# Side-chain replacements in a nanobody modelled against a cyanobacterial toxin

The starting design is a 118-residue nanobody (VHH), modelled against the strands and adjoining loops of a cyanobacterial protein, the cytotoxic translational repressor of a toxin-antitoxin stability system. All structures and binding effects described here are computed predictions, not measurements.

Target sequence: MILEARYSRSFLLDLRQLDRASFERVYEFVFFKFMQIERIQELPELHQLGAHPIFYRFRLDNYLVAIQVIGHFVKFLRILPLPDLNEP

Starting binder sequence: QVKLEESGGGLVQAGGSLRLSCAASGSVSSINALGWFRQAPGKEREFVADINWENGGTYYADSVKGRFTIYRDNYKNTVYLQMNSLKPEDTAVYYCNALVVDRLKNYWGQGTQVTVSS

The two are predicted to dock like this:
Amino acid sequence: MILEARYSRSFLLDLRQLDRASFERVYEFVFFKFMQIERIQELPELHQLGAHPIFYRFRLDNYLVAIQVIGHFVKFLRILPLPDLNEP
Amino acid sequence: QVKLEESGGGLVQAGGSLRLSCAASGSVSSINALGWFRQAPGKEREFVADINWENGGTYYADSVKGRFTIYRDNYKNTVYLQMNSLKPEDTAVYYCNALVVDRLKNYWGQGTQVTVSS
């Protein structure tokens, strides 16, 4: 099944806040390499956010990227720094 | 930053109905999903239903589809869980949950007991 990407306003704002090198790496993945992924399980270090069945995060470069997955639609929500770790 | 208050639990006979309420306060504008989980004695907490706050879409666990309905009040930060055709297997503490992606955090209420007697 082909995944279809969507992008929230907050994700696009986060993207613009990255330094140039990080921006280029994240942009290339999200807008180009992601189109080659057939299942979200291919995303690096994918984890469900708590017990919610549609919210996940994955590792990209030195960031965590939060997504919403409904059917074949993947909505990119936020880019968060790695030290923003899981809370107890 | 998000405070959740549940109500509506109680004792009901099998086949009966209950309606749970969860009112959210505090930083409510940052909520991405608001809904319900439950935990029976000796079992893991399991997802029941939630509402996506952006688009209003609803999602249900297979075990409750067709029997439970989640909905929100558009003018309040409150979600409701209408539980129909209750079974003894539905006996659990029901917890309200708010997901806030900006903080990678889930906020939990204190829970409300639902007991379904045969």
């Amino acid at each position: 099944m082909i995944l279809e990407a969507r992008y929230s306003r907050s994700f696009l704002l986060d993207l613009r806040q990255l330094d140039r090198a990080s921006f280029e790496r994240v942009y290339e993945f999200v807008f180009f390499k992601f189109m080659q992924i057939e299942r979200i399980q291919e995303l690096p270090e994918l984890h469900q956010l708590g017990a919610h069945p549609i919210f996940y995060r994955f590792r990209l470069d030195n960031y965590l990227v939060a997504i919403q997955v409904i059917g074949h639609f993947v909505k990119f929500l936020r880019i968060l720094p790695l030290p923003d770790l899981n809370e107890p | 930053q998000v405070k959740l208050e549940e109500s509506g639990g109680g004792l009901v006979q099998a086949g009966g109905s209950l309606r749970l309420s969860c009112a959210a306060s505090g930083s409510v504008s940052s909520i991405n999903a608001l809904g319900w989980f439950r935990q029976a004695p000796g079992k893991e907490r399991e997802f029941v239903a939630d509402i996506n706050w952006e688009n209003g879409g609803t999602y249900y666990a297979d075990s409750v589809k067709g029997r439970f309905t989640i909905y929100r009040d558009n003018y309040k930060n409150t979600v409701y869980l209408q539980m129909n055709s209750l079974k003894p297997e539905d006996t659990a503490v029901y917890y309200c949950n708010a997901l806030v992606v900006d903080r990678l955090k889930n906020y939990w209420g204190q829970g409300t007991q639902v007991t379904v007697s045969s």

Numbering is sequential along each chain and follows no antibody scheme. The binder's CDR3 lies across target L49, H52, F55, L77 and L80 and forms a salt bridge to R78. CDR1 rests on target F55, while CDR2 makes polar contacts with H52, Q68 and K75. Binder framework residues F37 and F47 meet target A51 and P53.

Each step makes one or more replacements in the binder and is compared with the baseline, the best design up to that point.

## 1. L99W

Binder L99, in CDR3, packs against target L49, H52 and F55. With tryptophan here, predicted binding suffers greatly, and the baseline stands. The model cannot place the variant with confidence, so no new contacts can be described. The indole ring may be too large for the space that leucine fills.

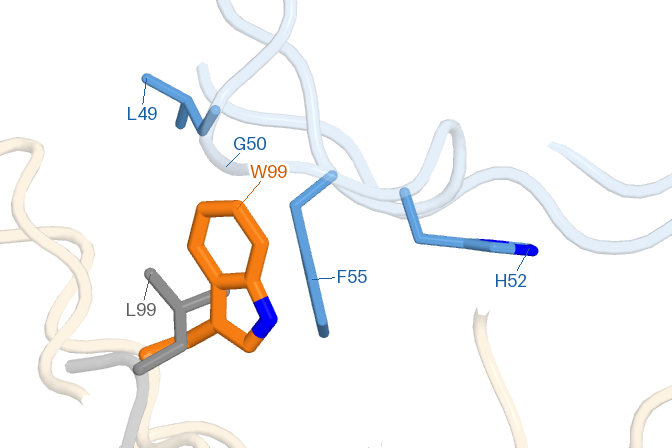
L99W near target L49, H52 and F55, with the old side chain gray, the new one orange and target residues blue. Only one of the repeated predictions is pictured each time, with dashes for its possible hydrogen bonds; the text goes by what most predictions agree on, which may be fewer bonds.

## 2. N32V

Binder N32, in CDR1, rests on target F55. Once N32V is made, the binder is expected to grip more loosely than the baseline, which is retained. No reliable pose emerges. Valine might seem a natural partner for an aromatic ring, but its branched shape may disturb the loop; the contacts cannot settle this.

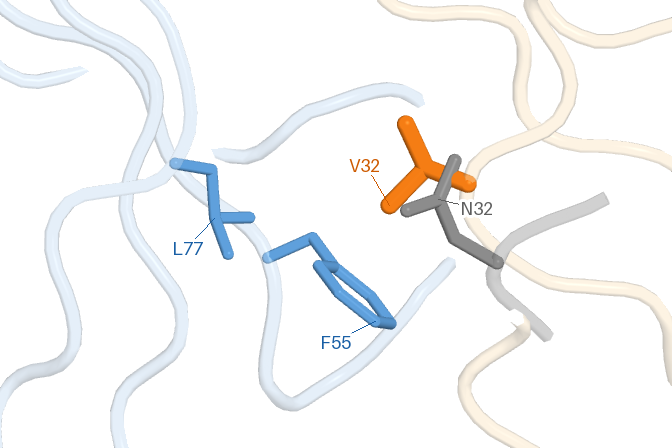
N32V with target F55 and L77.

## 3. N55D

Binder N55, in CDR2, has no consistent contact with the target. The variant behaves in the model as an improved binder and becomes the baseline.

The pose shifts, and D55 forms a salt bridge with target K75. Binder E54 gives up that lysine and hydrogen-bonds to target S10. Binder V101 gains target L80, while it and N32 both leave target F55. The added carboxylate plausibly helps by pairing with K75 and freeing E54 for another partner.

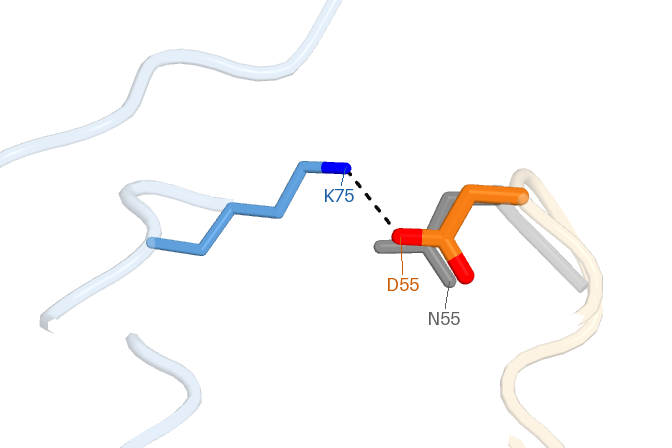
N55D with target K75, the old binder superimposed on the new pose.

## 4. V28T+V101I

Binder V28, in CDR1, makes no lasting contact, whereas V101, in CDR3, lies against target A66, R78 and L80. The predicted interface is likely better than that of the baseline, and both replacements are carried forward.

T28 also stays clear of the target. I101 keeps the contacts of valine and adds target L49 and L77, although binder D50 loses its packing on target H52. The extra carbon may fill a hydrophobic gap, but the paired change does not isolate either contribution.

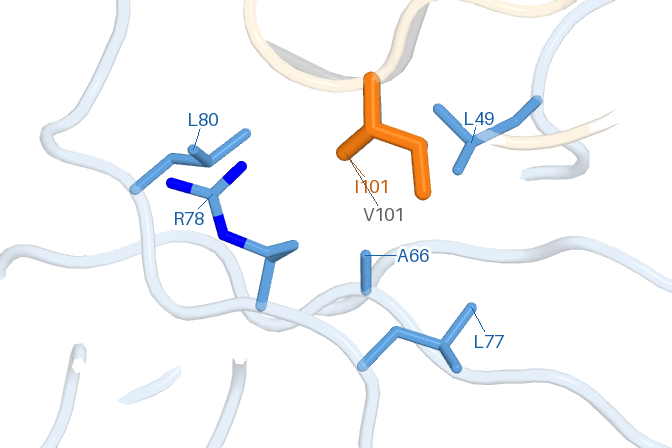
V101I with target L49, A66, L77, R78 and L80.

## 5. L99F

Binder L99 still sits among target L49, H52 and F55. With L99F, the binder likely ranks far below the baseline, and leucine stays. The variant has no dependable pose. Phenylalanine is smaller than tryptophan, but its flat, rigid ring may fit the site no better.

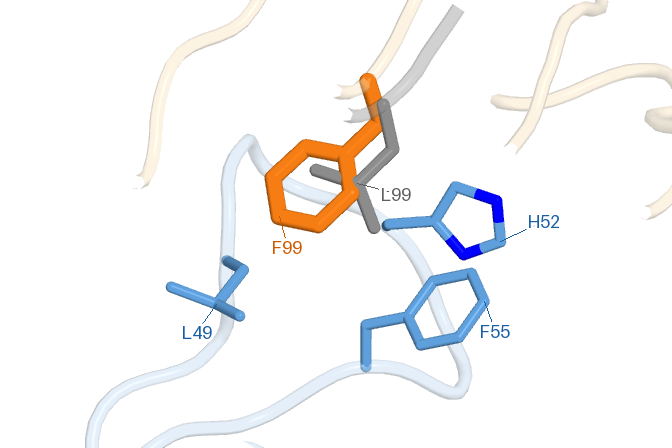
L99F with target L49, H52 and F55.

## 6. N52L

Binder N52, in CDR2, hydrogen-bonds to target Q68. With leucine in its place, predicted binding suffers, and the replacement is dropped.

L52 packs on target F55 and L77. Binder D50 regains packing on target H52 and E54 bonds to the backbone of R9, but Y59 loses target P53 and I101 loses L49. In this setting, the new contacts apparently fail to repay those losses and the missing Q68 bond.

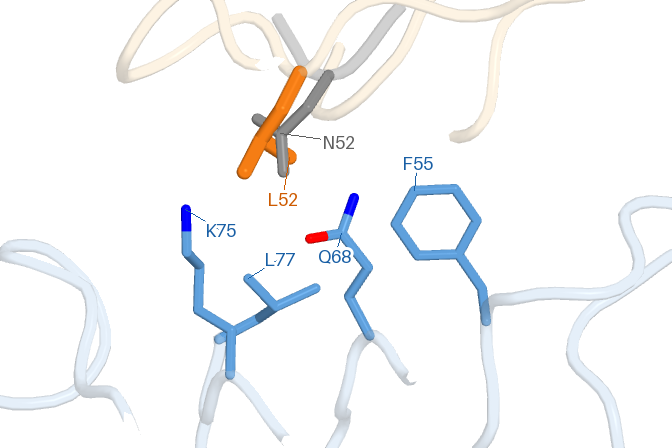
N52L with target F55, Q68, K75 and L77.

## 7. L104Q

Binder L104, in CDR3, only grazes target L49, R57, L64, L80 and P83. Once L104Q is made, the binder is predicted to grip about as tightly as the baseline, which is kept.

Q104 packs on target L49 and L80 and hydrogen-bonds to R57. Binder D50 gains packing on target H52 and N106 on G50, while L99 loses H52. These gains and losses may cancel, leaving the position tolerant of a polar side chain.

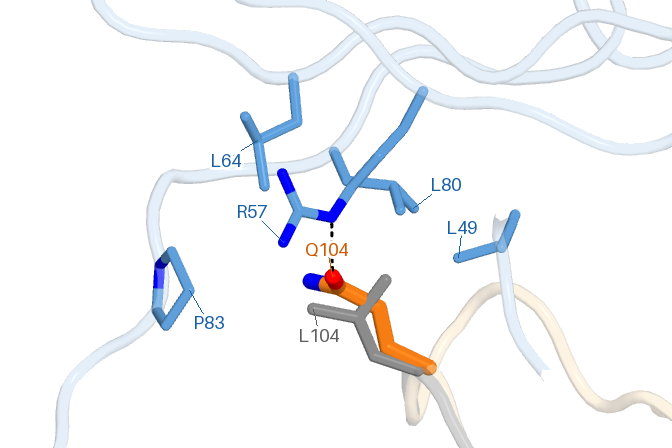
L104Q with target L49, R57, L64, L80 and P83.

## 8. D55N+I101V

Binder D55 pairs with target K75, and I101 contacts target L49, A66, L77, R78 and L80. The double variant behaves in the model as a severely compromised binder and is discarded.

N55 merely brushes target I70, and V101 touches only F55 and L77. Binder E54 returns from target S10 to K75, N32 returns to target F55, and Y59 loses I70. The interface resembles the starting one, suggesting that T28 alone does not sustain the gains. The loss cannot be divided between the two reversions.

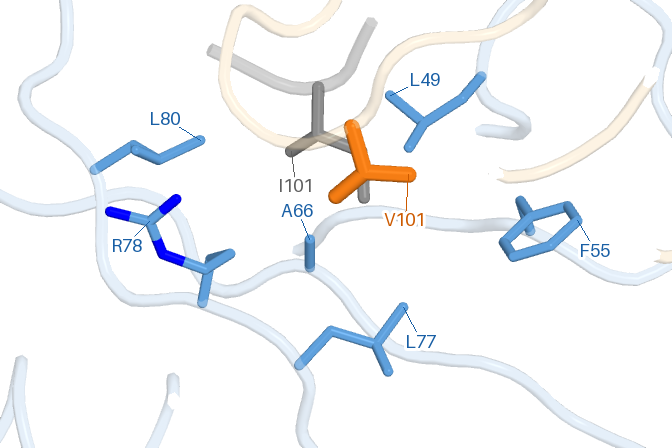
I101V with target L49, F55, A66, L77, R78 and L80.

## 9. D55L

Binder D55 forms the CDR2 salt bridge to target K75. The predicted interface with D55L is likely far worse than that of the baseline, so aspartate remains.

L55 finds no stable partner. Binder N52 also loses its bond to target Q68, and I101 loses A66. Together with step 3, this suggests that the negative charge helps hold the wider interface in position.

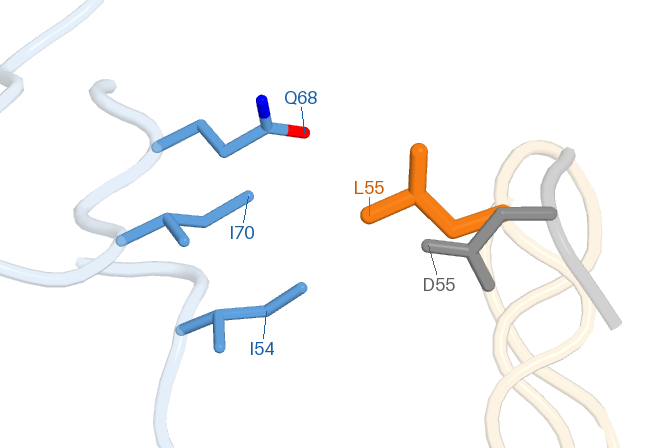
D55L with target I54, Q68 and I70, the old binder superimposed on the new pose.

## 10. N52I

Binder N52 supplies the hydrogen bond to target Q68. With N52I, the binder likely ranks far below the baseline, which is unchanged.

I52 packs on target I54 and F55, but binder E54 loses both its bonds to target S10, and D55 loses K75. Isoleucine branches closer to the backbone than leucine and may displace these CDR2 neighbours, which would explain its greater cost.

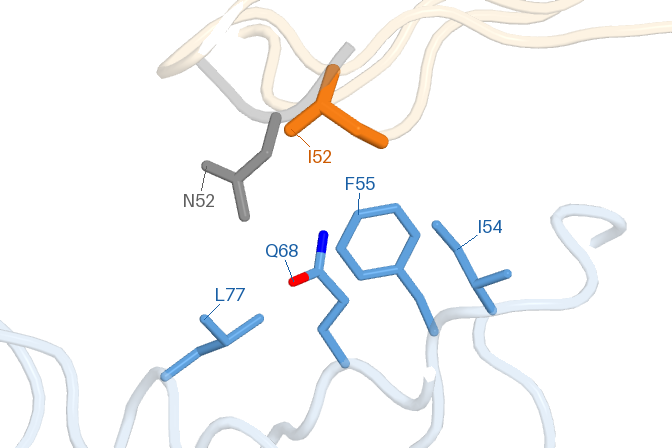
N52I with target I54, F55, Q68 and L77.

## 11. N106S

Binder N106, in CDR3, lightly touches the target loop from L49 to H52. With serine here, predicted binding improves, and the variant becomes the baseline.

S106 hydrogen-bonds to the backbone of target A51. The backbone of binder N97 now bonds to target H52, D50 packs on H52, and L104 packs on L64. Binder Y59 loses target P53 and I101 loses L49. The shorter side chain probably lets CDR3 settle closer to the loop.

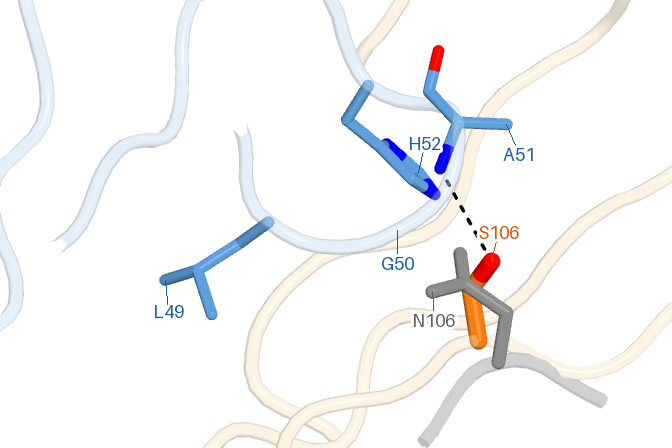
N106S with target L49, G50, A51 and H52.

## 12. A33S

Binder A33, in CDR1, lies against target F55. Once A33S is made, the binder is expected to grip far more loosely than the baseline, and alanine is kept.

S33 still touches F55, but the backbone bond from binder N97 to target H52 disappears. Burying a hydroxyl against an aromatic ring may be costly, although the contacts explain little of so large a drop.

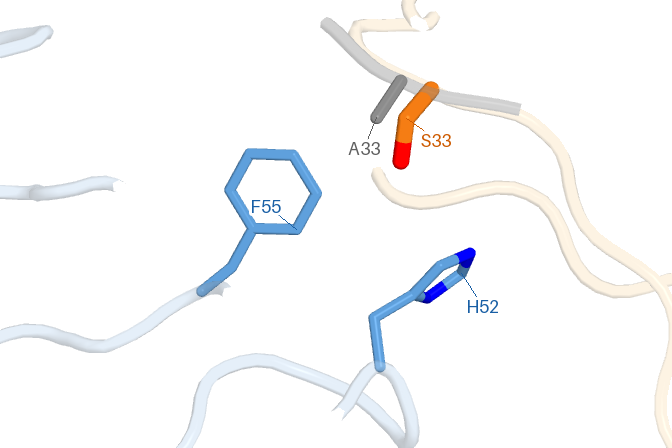
A33S with target H52 and F55.

## 13. L99V

Binder L99 spans target L49, H52 and F55. The valine variant behaves in the model as a much poorer binder and is not retained.

V99 keeps H52 and F55 but no longer reaches L49. Binder F37 moves from target A51 to P53, W108 loses A51, and N97 loses its backbone bond to H52. Since both larger and smaller residues fare badly, the site appears to need the particular shape of leucine.

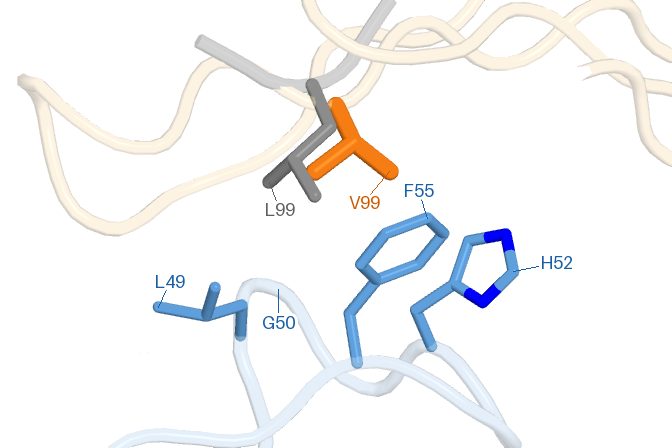
L99V with target L49, G50, H52 and F55.

## 14. N52L+G57S

In CDR2, binder N52 bonds to target Q68, and G57 has no regular contact. The predicted interface of the pair is likely about equal to that of the baseline, and neither is adopted.

L52 packs on target F55, and S57 skims K75. Binder N97 loses its backbone bond to target H52, and L99 loses its packing there. S57 may offset the cost of L52 seen in step 6, but the baseline has also changed since then. The Q68 bond thus seems dispensable in some settings.

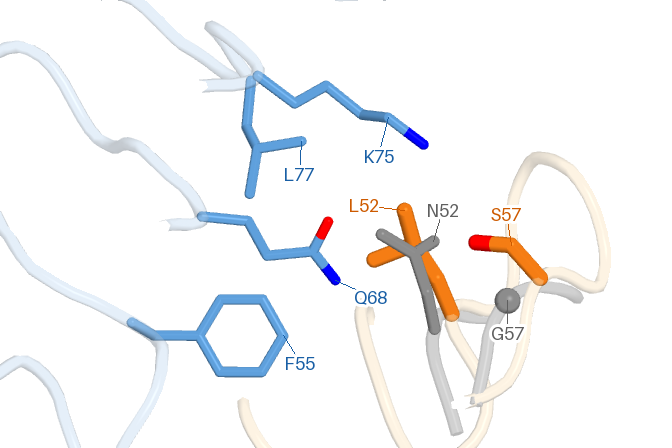
N52L+G57S with target F55, Q68, K75 and L77.

## 15. A98I+I101V

In CDR3, binder A98 has marginal contact with target H52, and I101 packs on A66, L77, R78 and L80. With both replacements, the binder likely ranks far below the baseline, which stands.

I98 makes no more contact than alanine, and V101 loses L77. Target H52 loses the packing of binder D50 and the backbone bond from N97. Added bulk at 98, reduced reach at 101, or both could be responsible.

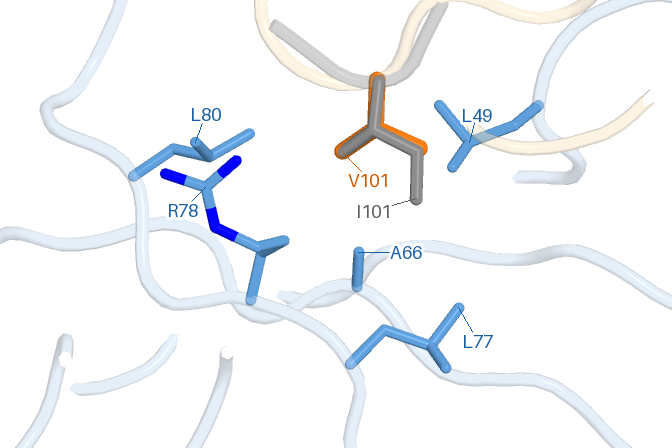
I101V with target L49, A66, L77, R78 and L80.

## 16. L99F

Binder L99 contacts target L49, H52 and F55 in a baseline that now includes S106. With phenylalanine, predicted binding suffers heavily, and leucine is retained. As in step 5, the model gives no trustworthy pose, so the change at 106 does not appear to have made room for a ring.

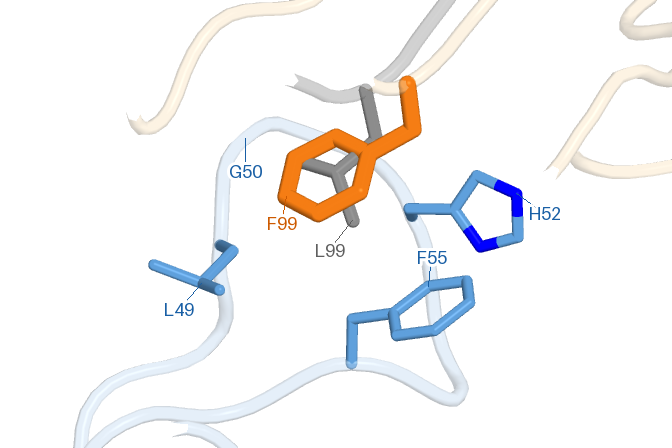
L99F with target L49, G50, H52 and F55.

## 17. G35D

Binder G35, in CDR1, makes only slight contact with target H52. Once G35D is made, the binder is predicted to grip more loosely than the baseline, and glycine stays.

D35 packs on and hydrogen-bonds to H52. Binder D50 loses both of those interactions and moves against target I54 and F55, while N52 loses Q68. The new carboxylate seems only to displace an existing partner of the histidine, pushing it toward hydrophobic side chains.

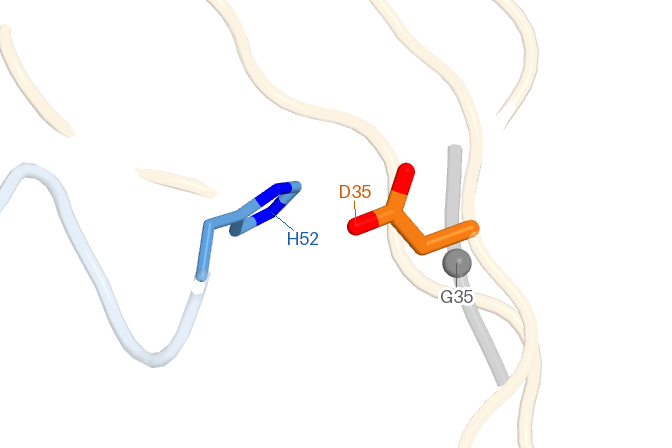
G35D with target H52.

## The final design

The best design is that of step 11, V28T+N55D+V101I+N106S. It is predicted to bind far better than the starting design, and its interface is modelled with confidence.

Final binder sequence: QVKLEESGGGLVQAGGSLRLSCAASGSTSSINALGWFRQAPGKEREFVADINWEDGGTYYADSVKGRFTIYRDNYKNTVYLQMNSLKPEDTAVYYCNALVIDRLKSYWGQGTQVTVSS

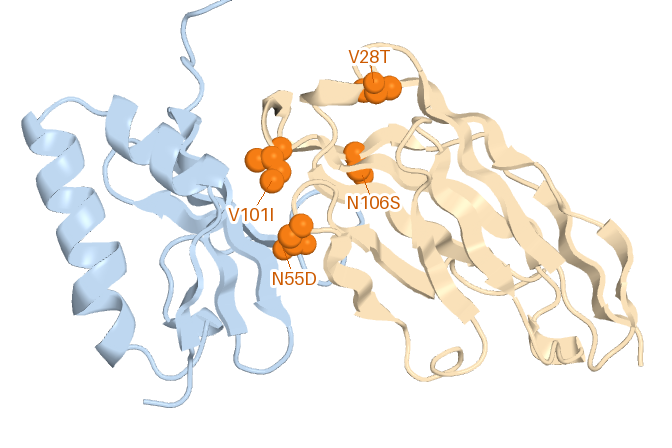
The whole final complex, with the target pale blue, the binder pale orange and side chains that differ from the start as orange spheres.

## What the target asks of a binder

The predictions favor closely fitted aliphatic side chains on the target's hydrophobic surface: binder L99 against L49, H52 and F55, and A33 against F55. I101 suits the patch of A66, L77, R78 and L80, although it was never tested alone.

Around this core, they favor an acid at binder 55 for target K75, with E54 bonding to S10, and a small hydroxyl at 106 for the backbone of A51. Binder D50 and N97 bond to target H52, and D102 pairs with R78, though none of these three was varied. Asparagine at binder 52, facing Q68, is preferred to either single hydrophobic replacement, while 104 accepts leucine or glutamine.

The predictions argue against aromatic or shorter residues at binder 99, serine at 33, valine at 32, loss of the charge at 55, and a second acid competing for target H52 from 35. A new contact offers little when it displaces those already holding the interface together.